Researcher: The starting design is a 69-residue minibinder against a putative GTP cyclohydrolase 1 type 2 from Eubacteriales.

Target sequence: MDLSNITQVKLEIYTPAEYIVVLRDSLTALGACKIGSYDHVISWQETKGCWRPLEDSNPFQGEKGSICTGEEVKLEVRCPVGLVSEAQKVIREIHPYEEPVINIIPLINDWFE

Starting binder: GVVKELTFVEDGERGTIKIVRLRSSDYAYAVLRYGGKKYAVAVDPDYNADTSNKKLRRLAERKLRELNQ

Computed backbone of the complex, before any changes:
């Protein structure tokens, strides 16, 4: 995949639902979450997940050595490629988890404009 | 960026709370660290480097009370 022609990414952020608003507002303040003449553009969906904290972790929730389950949201945000590094830093600062799941997915929308 | 940070003690345990302002906007949030955990808190945009230690301490105490419910 030739990433030199990618200008936007989708960020997928798995987070407790109480963090949706502060993440929306902080990422919008950075210049993400913008689609045309609209800002604060996010979507989310409820999700269930599982994880097992390893012995060298400091888990926000769950017990080391046991598979835990929980409910979160998958928050989806469009972000310009040039802002991704700063967006990740802000997300990690806000997110309660030590190792939040943040997926960065290239978008090819501009190829069809 | 971080514009102010306060260290405090609650129930014999040290914590911190800091104000973060994003340069391109009038948006601010606070980050509370206590008990080995981290909590982001939305704040009014008038939180800045001049916000008093007393006001920040009250914010930390309010958030900790919410977490104990």
């Amino acid at each position: 995949m030739d990433l030199s022609n990618i200008t936007q990414v989708k960020l997928e952020i798995y987070t407790p639902a109480e963090y949706i608003v502060v993440l929306r507002d902080s990422l919008t303040a950075l210049g993400a979450c913008k689609i045309g003449s609209y800002d604060h553009v996010i979507s989310w969906q409820e999700t269930k997940g599982c994880w097992r904290p390893l012995e060298d972790s400091n888990p926000f929730q769950g017990e080391k050595g046991s598979i835990c389950t929980g409910e979160e949201v998958k928050l989806e945000v469009r972000c310009p490629v040039g802002l991704v590094s700063e967006a990740q830093k802000v997300i990690r600062e806000i997110h309660p988890y030590e190792e939040p799941v943040i997926n960065i997915i290239p978008l090819i929308n501009d190829w069809f404009e | 960026g971080v514009v102010k940070e306060l260290t405090f003690v609650e129930d014999g345990e040290r914590g911190t709370i800091k104000i973060v302002r994003l340069r391109s906007s009038d948006y601010a949030y606070a980050v509370l660290r206590y008990g080995g955990k981290k909590y982001a808190v939305a704040v009014d945009p008038d939180y800045n480097a001049d916000t008093s230690n007393k006001k920040l301490r009250r914010l930390a105490e309010r958030k900790l009370r919410e977490l104990n419910q």

How does it sit?

Modeller: The structures and outcomes here all come from prediction, not measurement. The binder lays its strands across target helices. Binder L22, S24, S25 and Y27 meet the target stretch from D25 to L30. Binder Y29 and A40 rest on target I94, while binder V31 touches target E93 and binder K18 forms a salt bridge with it. Binder K38 hydrogen-bonds to the target backbone at a helix end.

Researcher: Binder S24, in a loop, hydrogen-bonds to the backbone of target A29. Would S24N strengthen the grip?

Modeller: No, predicted binding stays roughly where it was. Asparagine finds no steady contact and binder S25 slips off target A29, so these loop contacts seem dispensable. The start remains the reference, the best design so far.

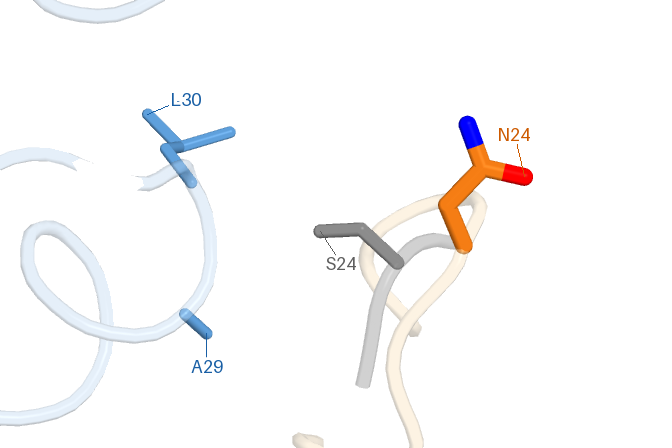
S24N beside target A29 and L30, with the old side chain gray, the new one orange and target residues blue. These views use one predicted model apiece and draw its polar contacts as dashes; a bond that most other predictions lack is treated as absent in the text.

Researcher: Binder L22, on the second strand, lies against target S26, A29 and L30. Does L22T reduce affinity?

Modeller: Yes, it reduces the predicted affinity. The mutant has no reliable pose, but threonine is probably too small and polar for this largely hydrophobic patch.

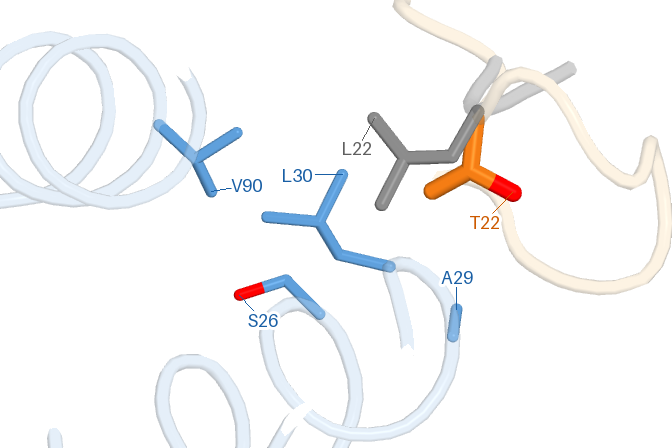
L22T with target S26, A29, L30 and V90.

Researcher: Binder Y29, on the third strand, rests on target I94. Does Y29G leave binding unchanged?

Modeller: No, computed binding falls sharply, and the binder cannot be placed with confidence. Glycine removes the side chain, which presumably costs packing and may loosen the strand.

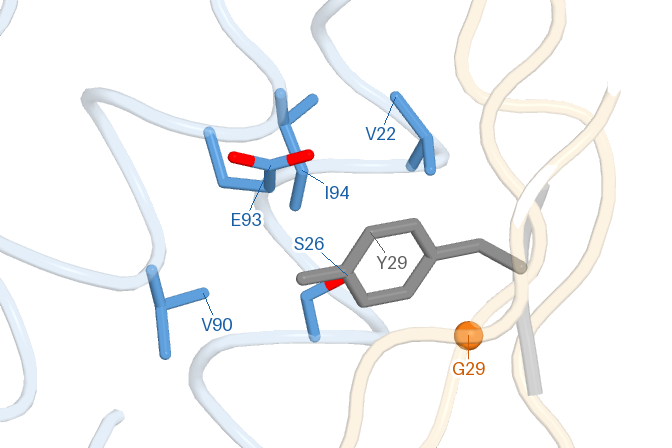
Y29G with target V22, S26, V90, E93 and I94.

Researcher: Suppose Y29R replaces that same ring on target I94. What happens?

Modeller: Binding is expected to weaken greatly, again without a dependable pose. Arginine is long, but its charge is probably costly to bury beside a hydrophobic residue.

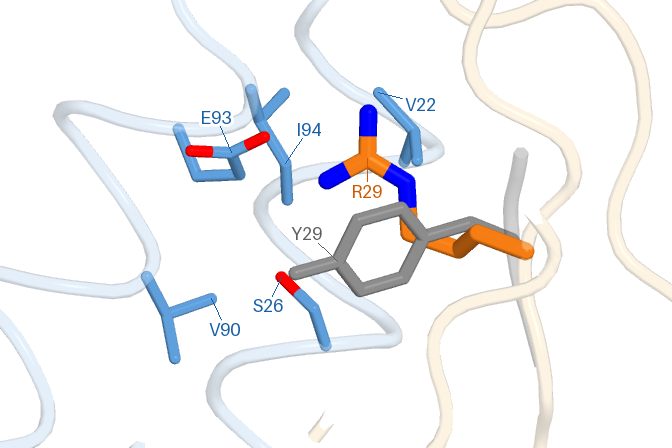
Y29R laid onto the earlier design's pose, with target V22, S26, V90, E93 and I94.

Researcher: Binder A42, on the fourth strand, has no steady target contact. Your verdict on A42N: tighter, looser or the same?

Modeller: Tighter, by prediction. Asparagine reaches target V22 and hydrogen-bonds to target D25, apparently extending the interface where alanine is too short. This mutant becomes the reference.

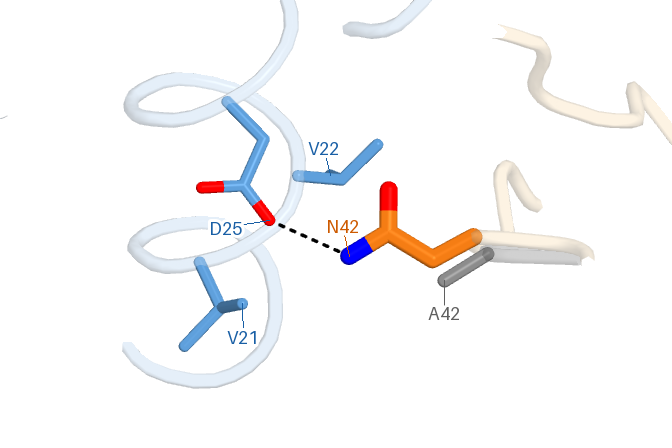
A42N with target V21, V22 and D25.

Researcher: In this reference, binder L22 touches target S26, L30 and V90. Would L22I strengthen the grip?

Modeller: Yes, modelled binding strengthens, and L22I is carried forward. Isoleucine sits on target A29, L30 and V90. Binder R23 also gains a salt bridge to target E86, and binder Y29 meets target S26. Branching near the backbone suits strands and may help seat the neighbours.

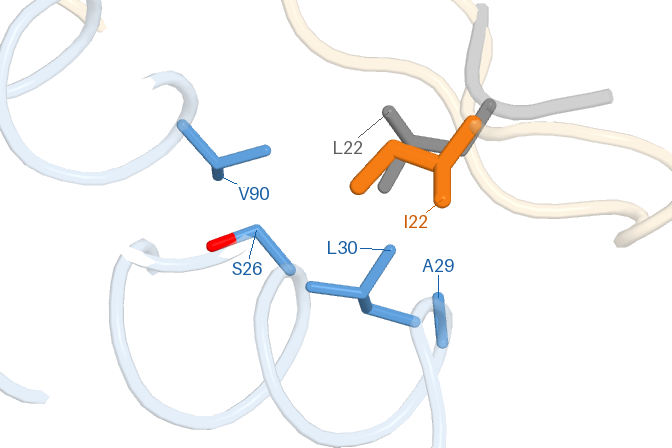
L22I with target S26, A29, L30 and V90.

Researcher: Binder K37, on the fourth strand, leans on target F60. Does K37Y reduce affinity?

Modeller: No, predicted affinity stays about as it is, and the reference stands. Tyrosine makes no lasting contact, suggesting that touching target F60 contributes little.

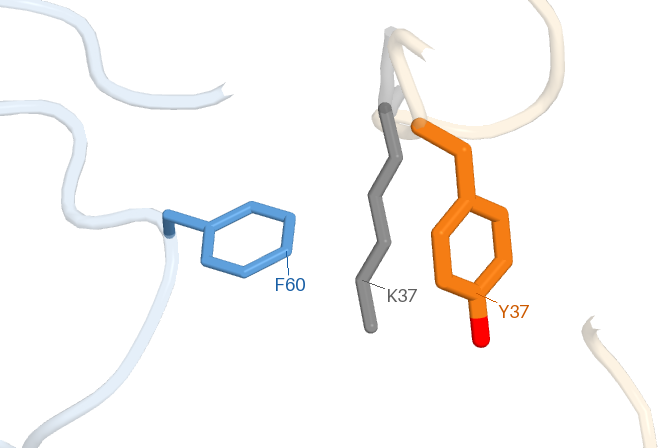
K37Y with target F60.

Researcher: Binder Y29 now touches target V22, S26, E93 and I94. Does Y29S leave binding unchanged?

Modeller: No, computed binding goes down. Serine only grazes target V22, and binder Y27 loses its hydrogen bond to that residue's backbone. Binder K38 gains a backbone hydrogen bond to target Y19, but this seems not to repay the lost packing.

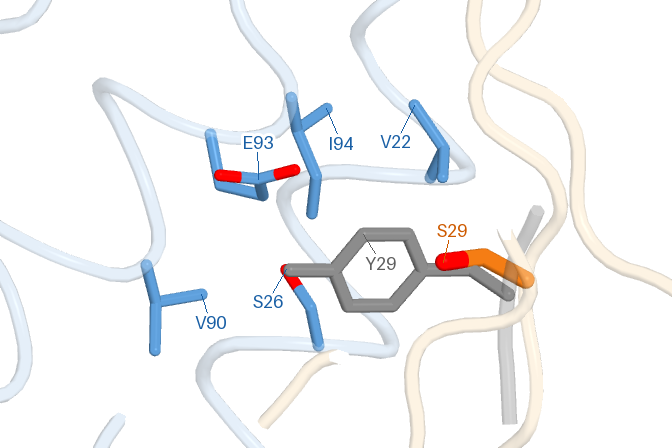
Y29S with target V22, S26, V90, E93 and I94.

Researcher: Binder V41, on the fourth strand, just brushes target V22. Suppose V41I is introduced. What happens to binding?

Modeller: Little change is predicted, so valine stays. Isoleucine has no steady target contact, and its extra carbon seems to have nothing to fill.

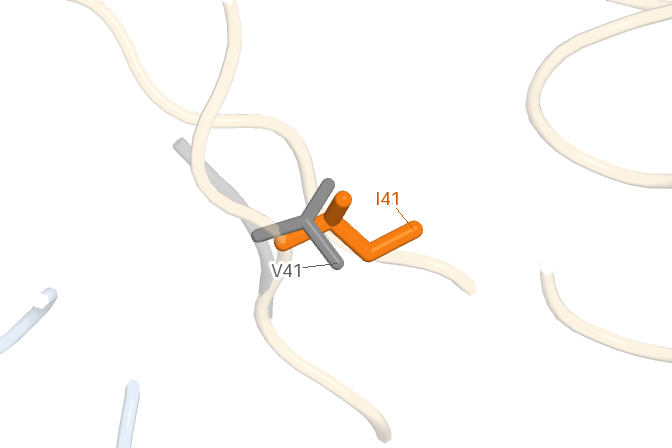
V41I, with no target residue close enough to be drawn.

Researcher: Binder K38, on the same strand, hydrogen-bonds to the backbone of target R92, E93 and H95. Is K38E tighter, looser or the same?

Modeller: Far looser in the prediction, with no trustworthy pose. Lysine's positive tip suits the carbonyl oxygens exposed at a helix end. Glutamate cannot donate those hydrogen bonds and is probably repelled there.

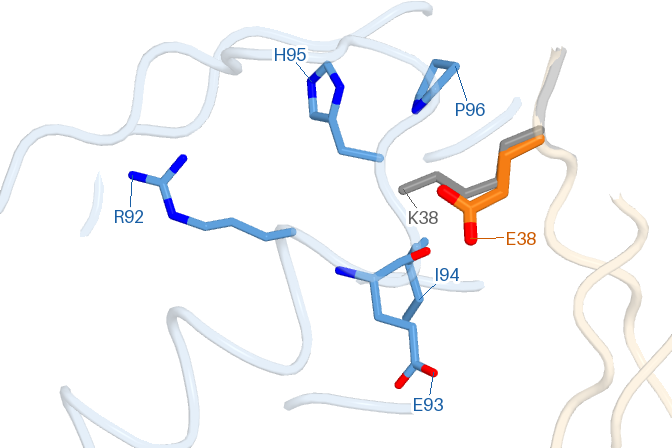
K38E laid onto the earlier design's pose, with target R92, E93, I94, H95 and P96.

Researcher: Binder I22 sits against target A29, L30 and V90. Would I22A strengthen the grip?

Modeller: No, it greatly weakens the predicted grip. No convincing pose emerges, but a lone methyl group likely leaves the hydrophobic patch unfilled.

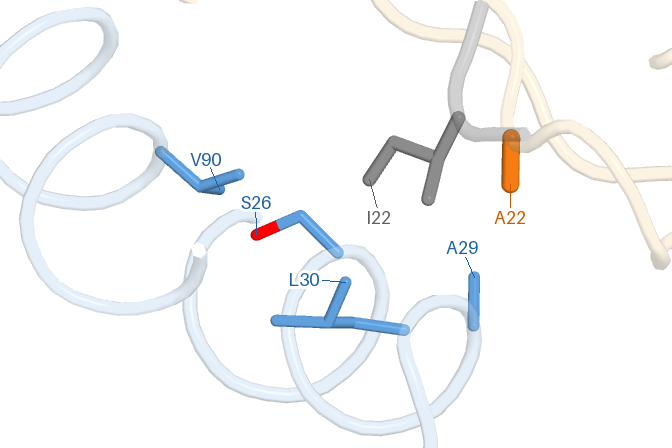
I22A with target S26, A29, L30 and V90.

Researcher: Binder K37 touches target F60, and binder Y39 skims target Y19. Do K37R and Y39F together reduce affinity?

Modeller: No, computed affinity is about level, and neither replacement is kept. Arginine holds no steady contact, while phenylalanine still skims target Y19. Both positions look peripheral, though the pair hides their separate effects.

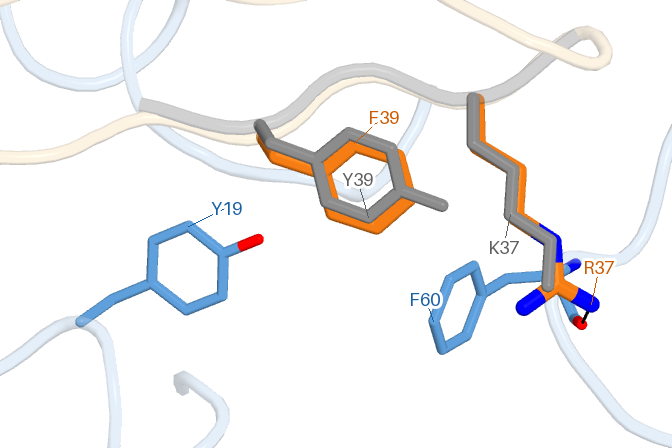
K37R and Y39F with target Y19 and F60.

Researcher: Does I22V, shortening the binder side chain on target A29, L30 and V90, leave binding unchanged?

Modeller: Yes, essentially unchanged by prediction. Valine touches target S26, A29 and L30 and no longer reaches V90, which seems enough in this setting. The reference keeps isoleucine.

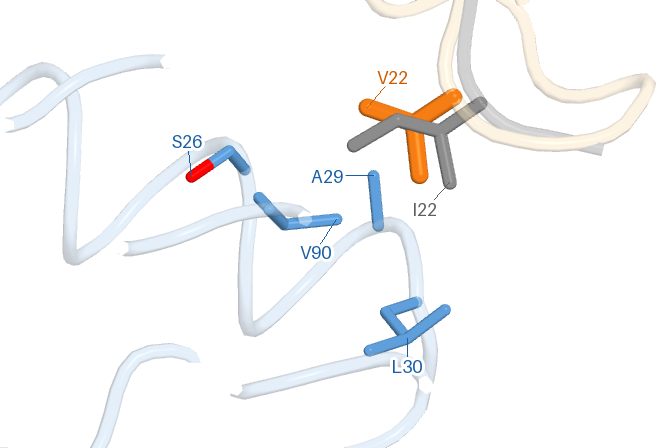
I22V with target S26, A29, L30 and V90.

Researcher: Binder S25, in the loop, lightly touches target A29. Suppose S25P is introduced. What happens?

Modeller: Binding is expected to weaken. Proline settles against target A29, but binder R23 loses its packing against target L30. The rigid ring may bend the loop unfavorably.

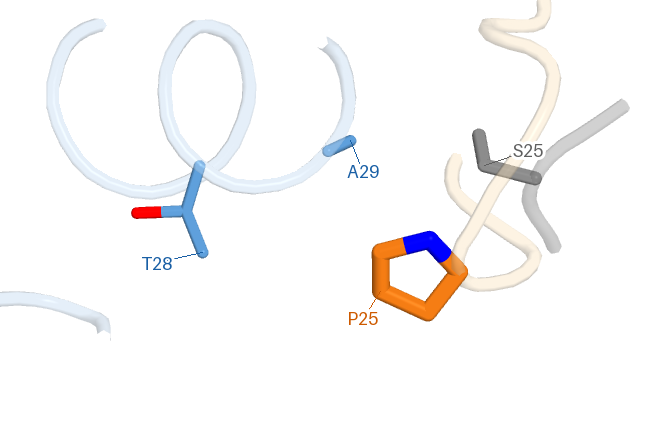
S25P with target T28 and A29.

Researcher: Binder Y29 spans target V22, S26, E93 and I94. What is the verdict on Y29I?

Modeller: Much looser, as modelled. Isoleucine keeps only target I94, and binder Y27 loses its hydrogen bond to the backbone of target V22, although binder K38 gains contacts with target Y19 and P96. Being hydrophobic is apparently insufficient without the reach or shape to span the site.

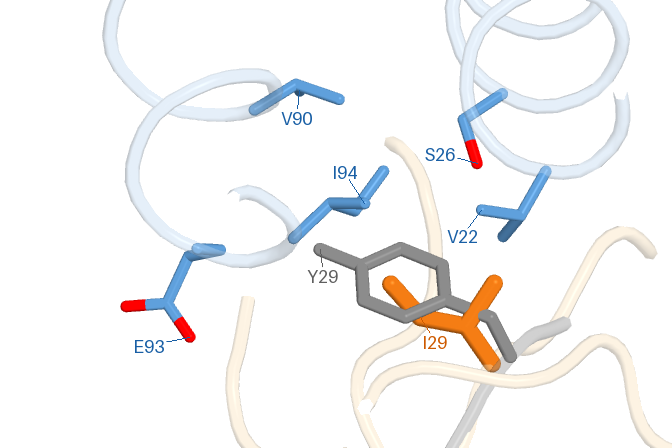
Y29I with target V22, S26, V90, E93 and I94.

Researcher: Binder Y29 has those same partners, and binder V41 brushes target V22. Would Y29M with V41F strengthen the grip?

Modeller: Yes, predicted binding strengthens, and both enter the reference. Methionine bridges target V22 and I94, while phenylalanine only grazes target V22. A long, flexible, nonpolar chain may fit well between the helices, but neither replacement can be credited alone.

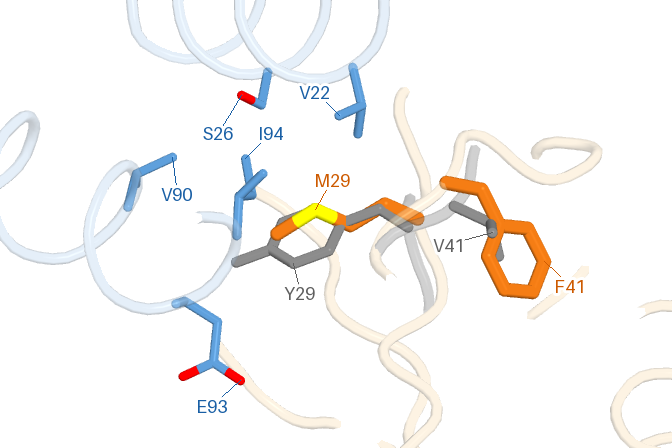
Y29M and V41F with target V22, S26, V90, E93 and I94.

Researcher: Binder I22 now contacts target S26, A29, L30 and V90. Does I22V reduce affinity in this reference?

Modeller: Yes, computed affinity drops steeply. Valine retains only target A29 and L30. Binder Y27 leaves target V22, S26 and A29 for target H40, and binder R23 gains a hydrogen bond to the backbone of target L30. The same replacement is neutral before Y29M and V41F, so those may make the fit depend more on isoleucine's bulk.

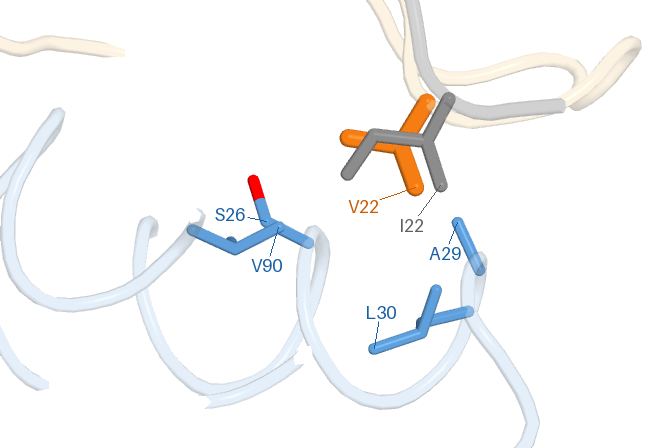
I22V with target S26, A29, L30 and V90.

Researcher: Binder N42 touches target V22 and D25 and hydrogen-bonds to the latter. Does N42D leave binding unchanged?

Modeller: No, predicted binding goes up, and N42D is kept. Aspartate lies against target D25, bringing like charges together. Binder Y27 loses its hydrogen bond to the backbone of target V22, and binder V31 leaves target E93. These contacts do not explain the gain.

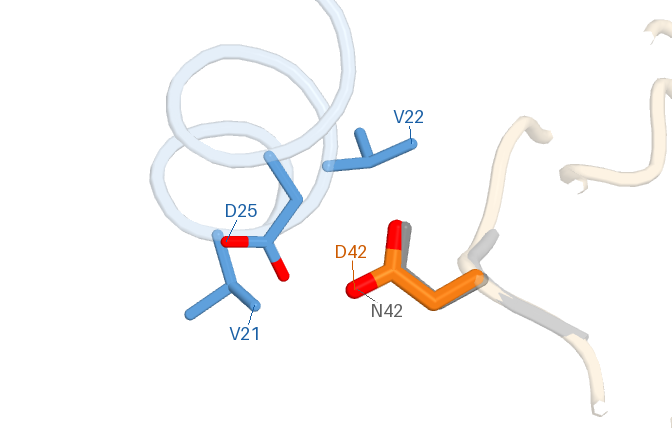
N42D with target V21, V22 and D25.

Researcher: Which design is best overall?

Modeller: The one carrying L22I, Y29M, V41F and A42D, reached through A42N. Its predicted binding is far better than the start's, and its interface is modelled with confidence.

Final binder: GVVKELTFVEDGERGTIKIVRIRSSDYAMAVLRYGGKKYAFDVDPDYNADTSNKKLRRLAERKLRELNQ

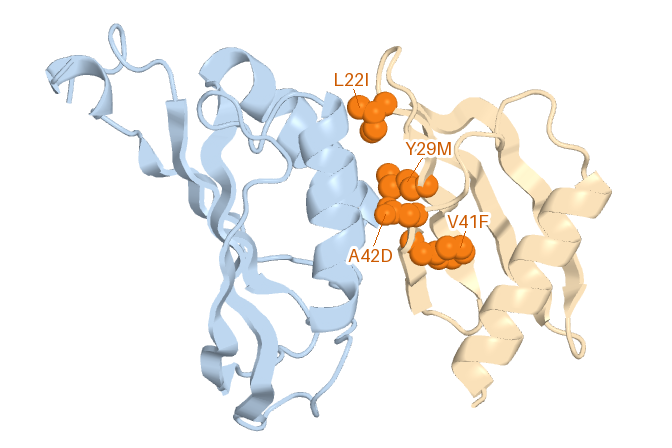
The whole final complex, with the target pale blue, the binder pale orange and side chains that differ from the start as orange spheres.

Researcher: What does this target want from a binder?

Modeller: The predictions favor hydrophobic packing from the strands, flanked by positive side chains. Binder position 22 does best with isoleucine against target A29, L30 and V90. Position 29 needs an uncharged side chain able to span target V22 and I94: tyrosine serves, and methionine paired with binder F41 does better. Position 38 favors lysine over glutamate at the backbone of target R92, E93 and H95.

Around these, binder Y27 covers target D25, S26 and A29, and binder K18 and R23 pair with target E93 and E86 respectively, though no mutant tests those three. Binder position 42 prefers asparagine to alanine and, in the later reference, aspartate to asparagine, for unclear reasons.

On the binder, the predictions argue against alanine or threonine at 22, with valine there risky, and against glycine, serine, arginine or isoleucine at 29, glutamate at 38 and proline at 25. The replacements tried at 24, 37 and 39 make little predicted difference.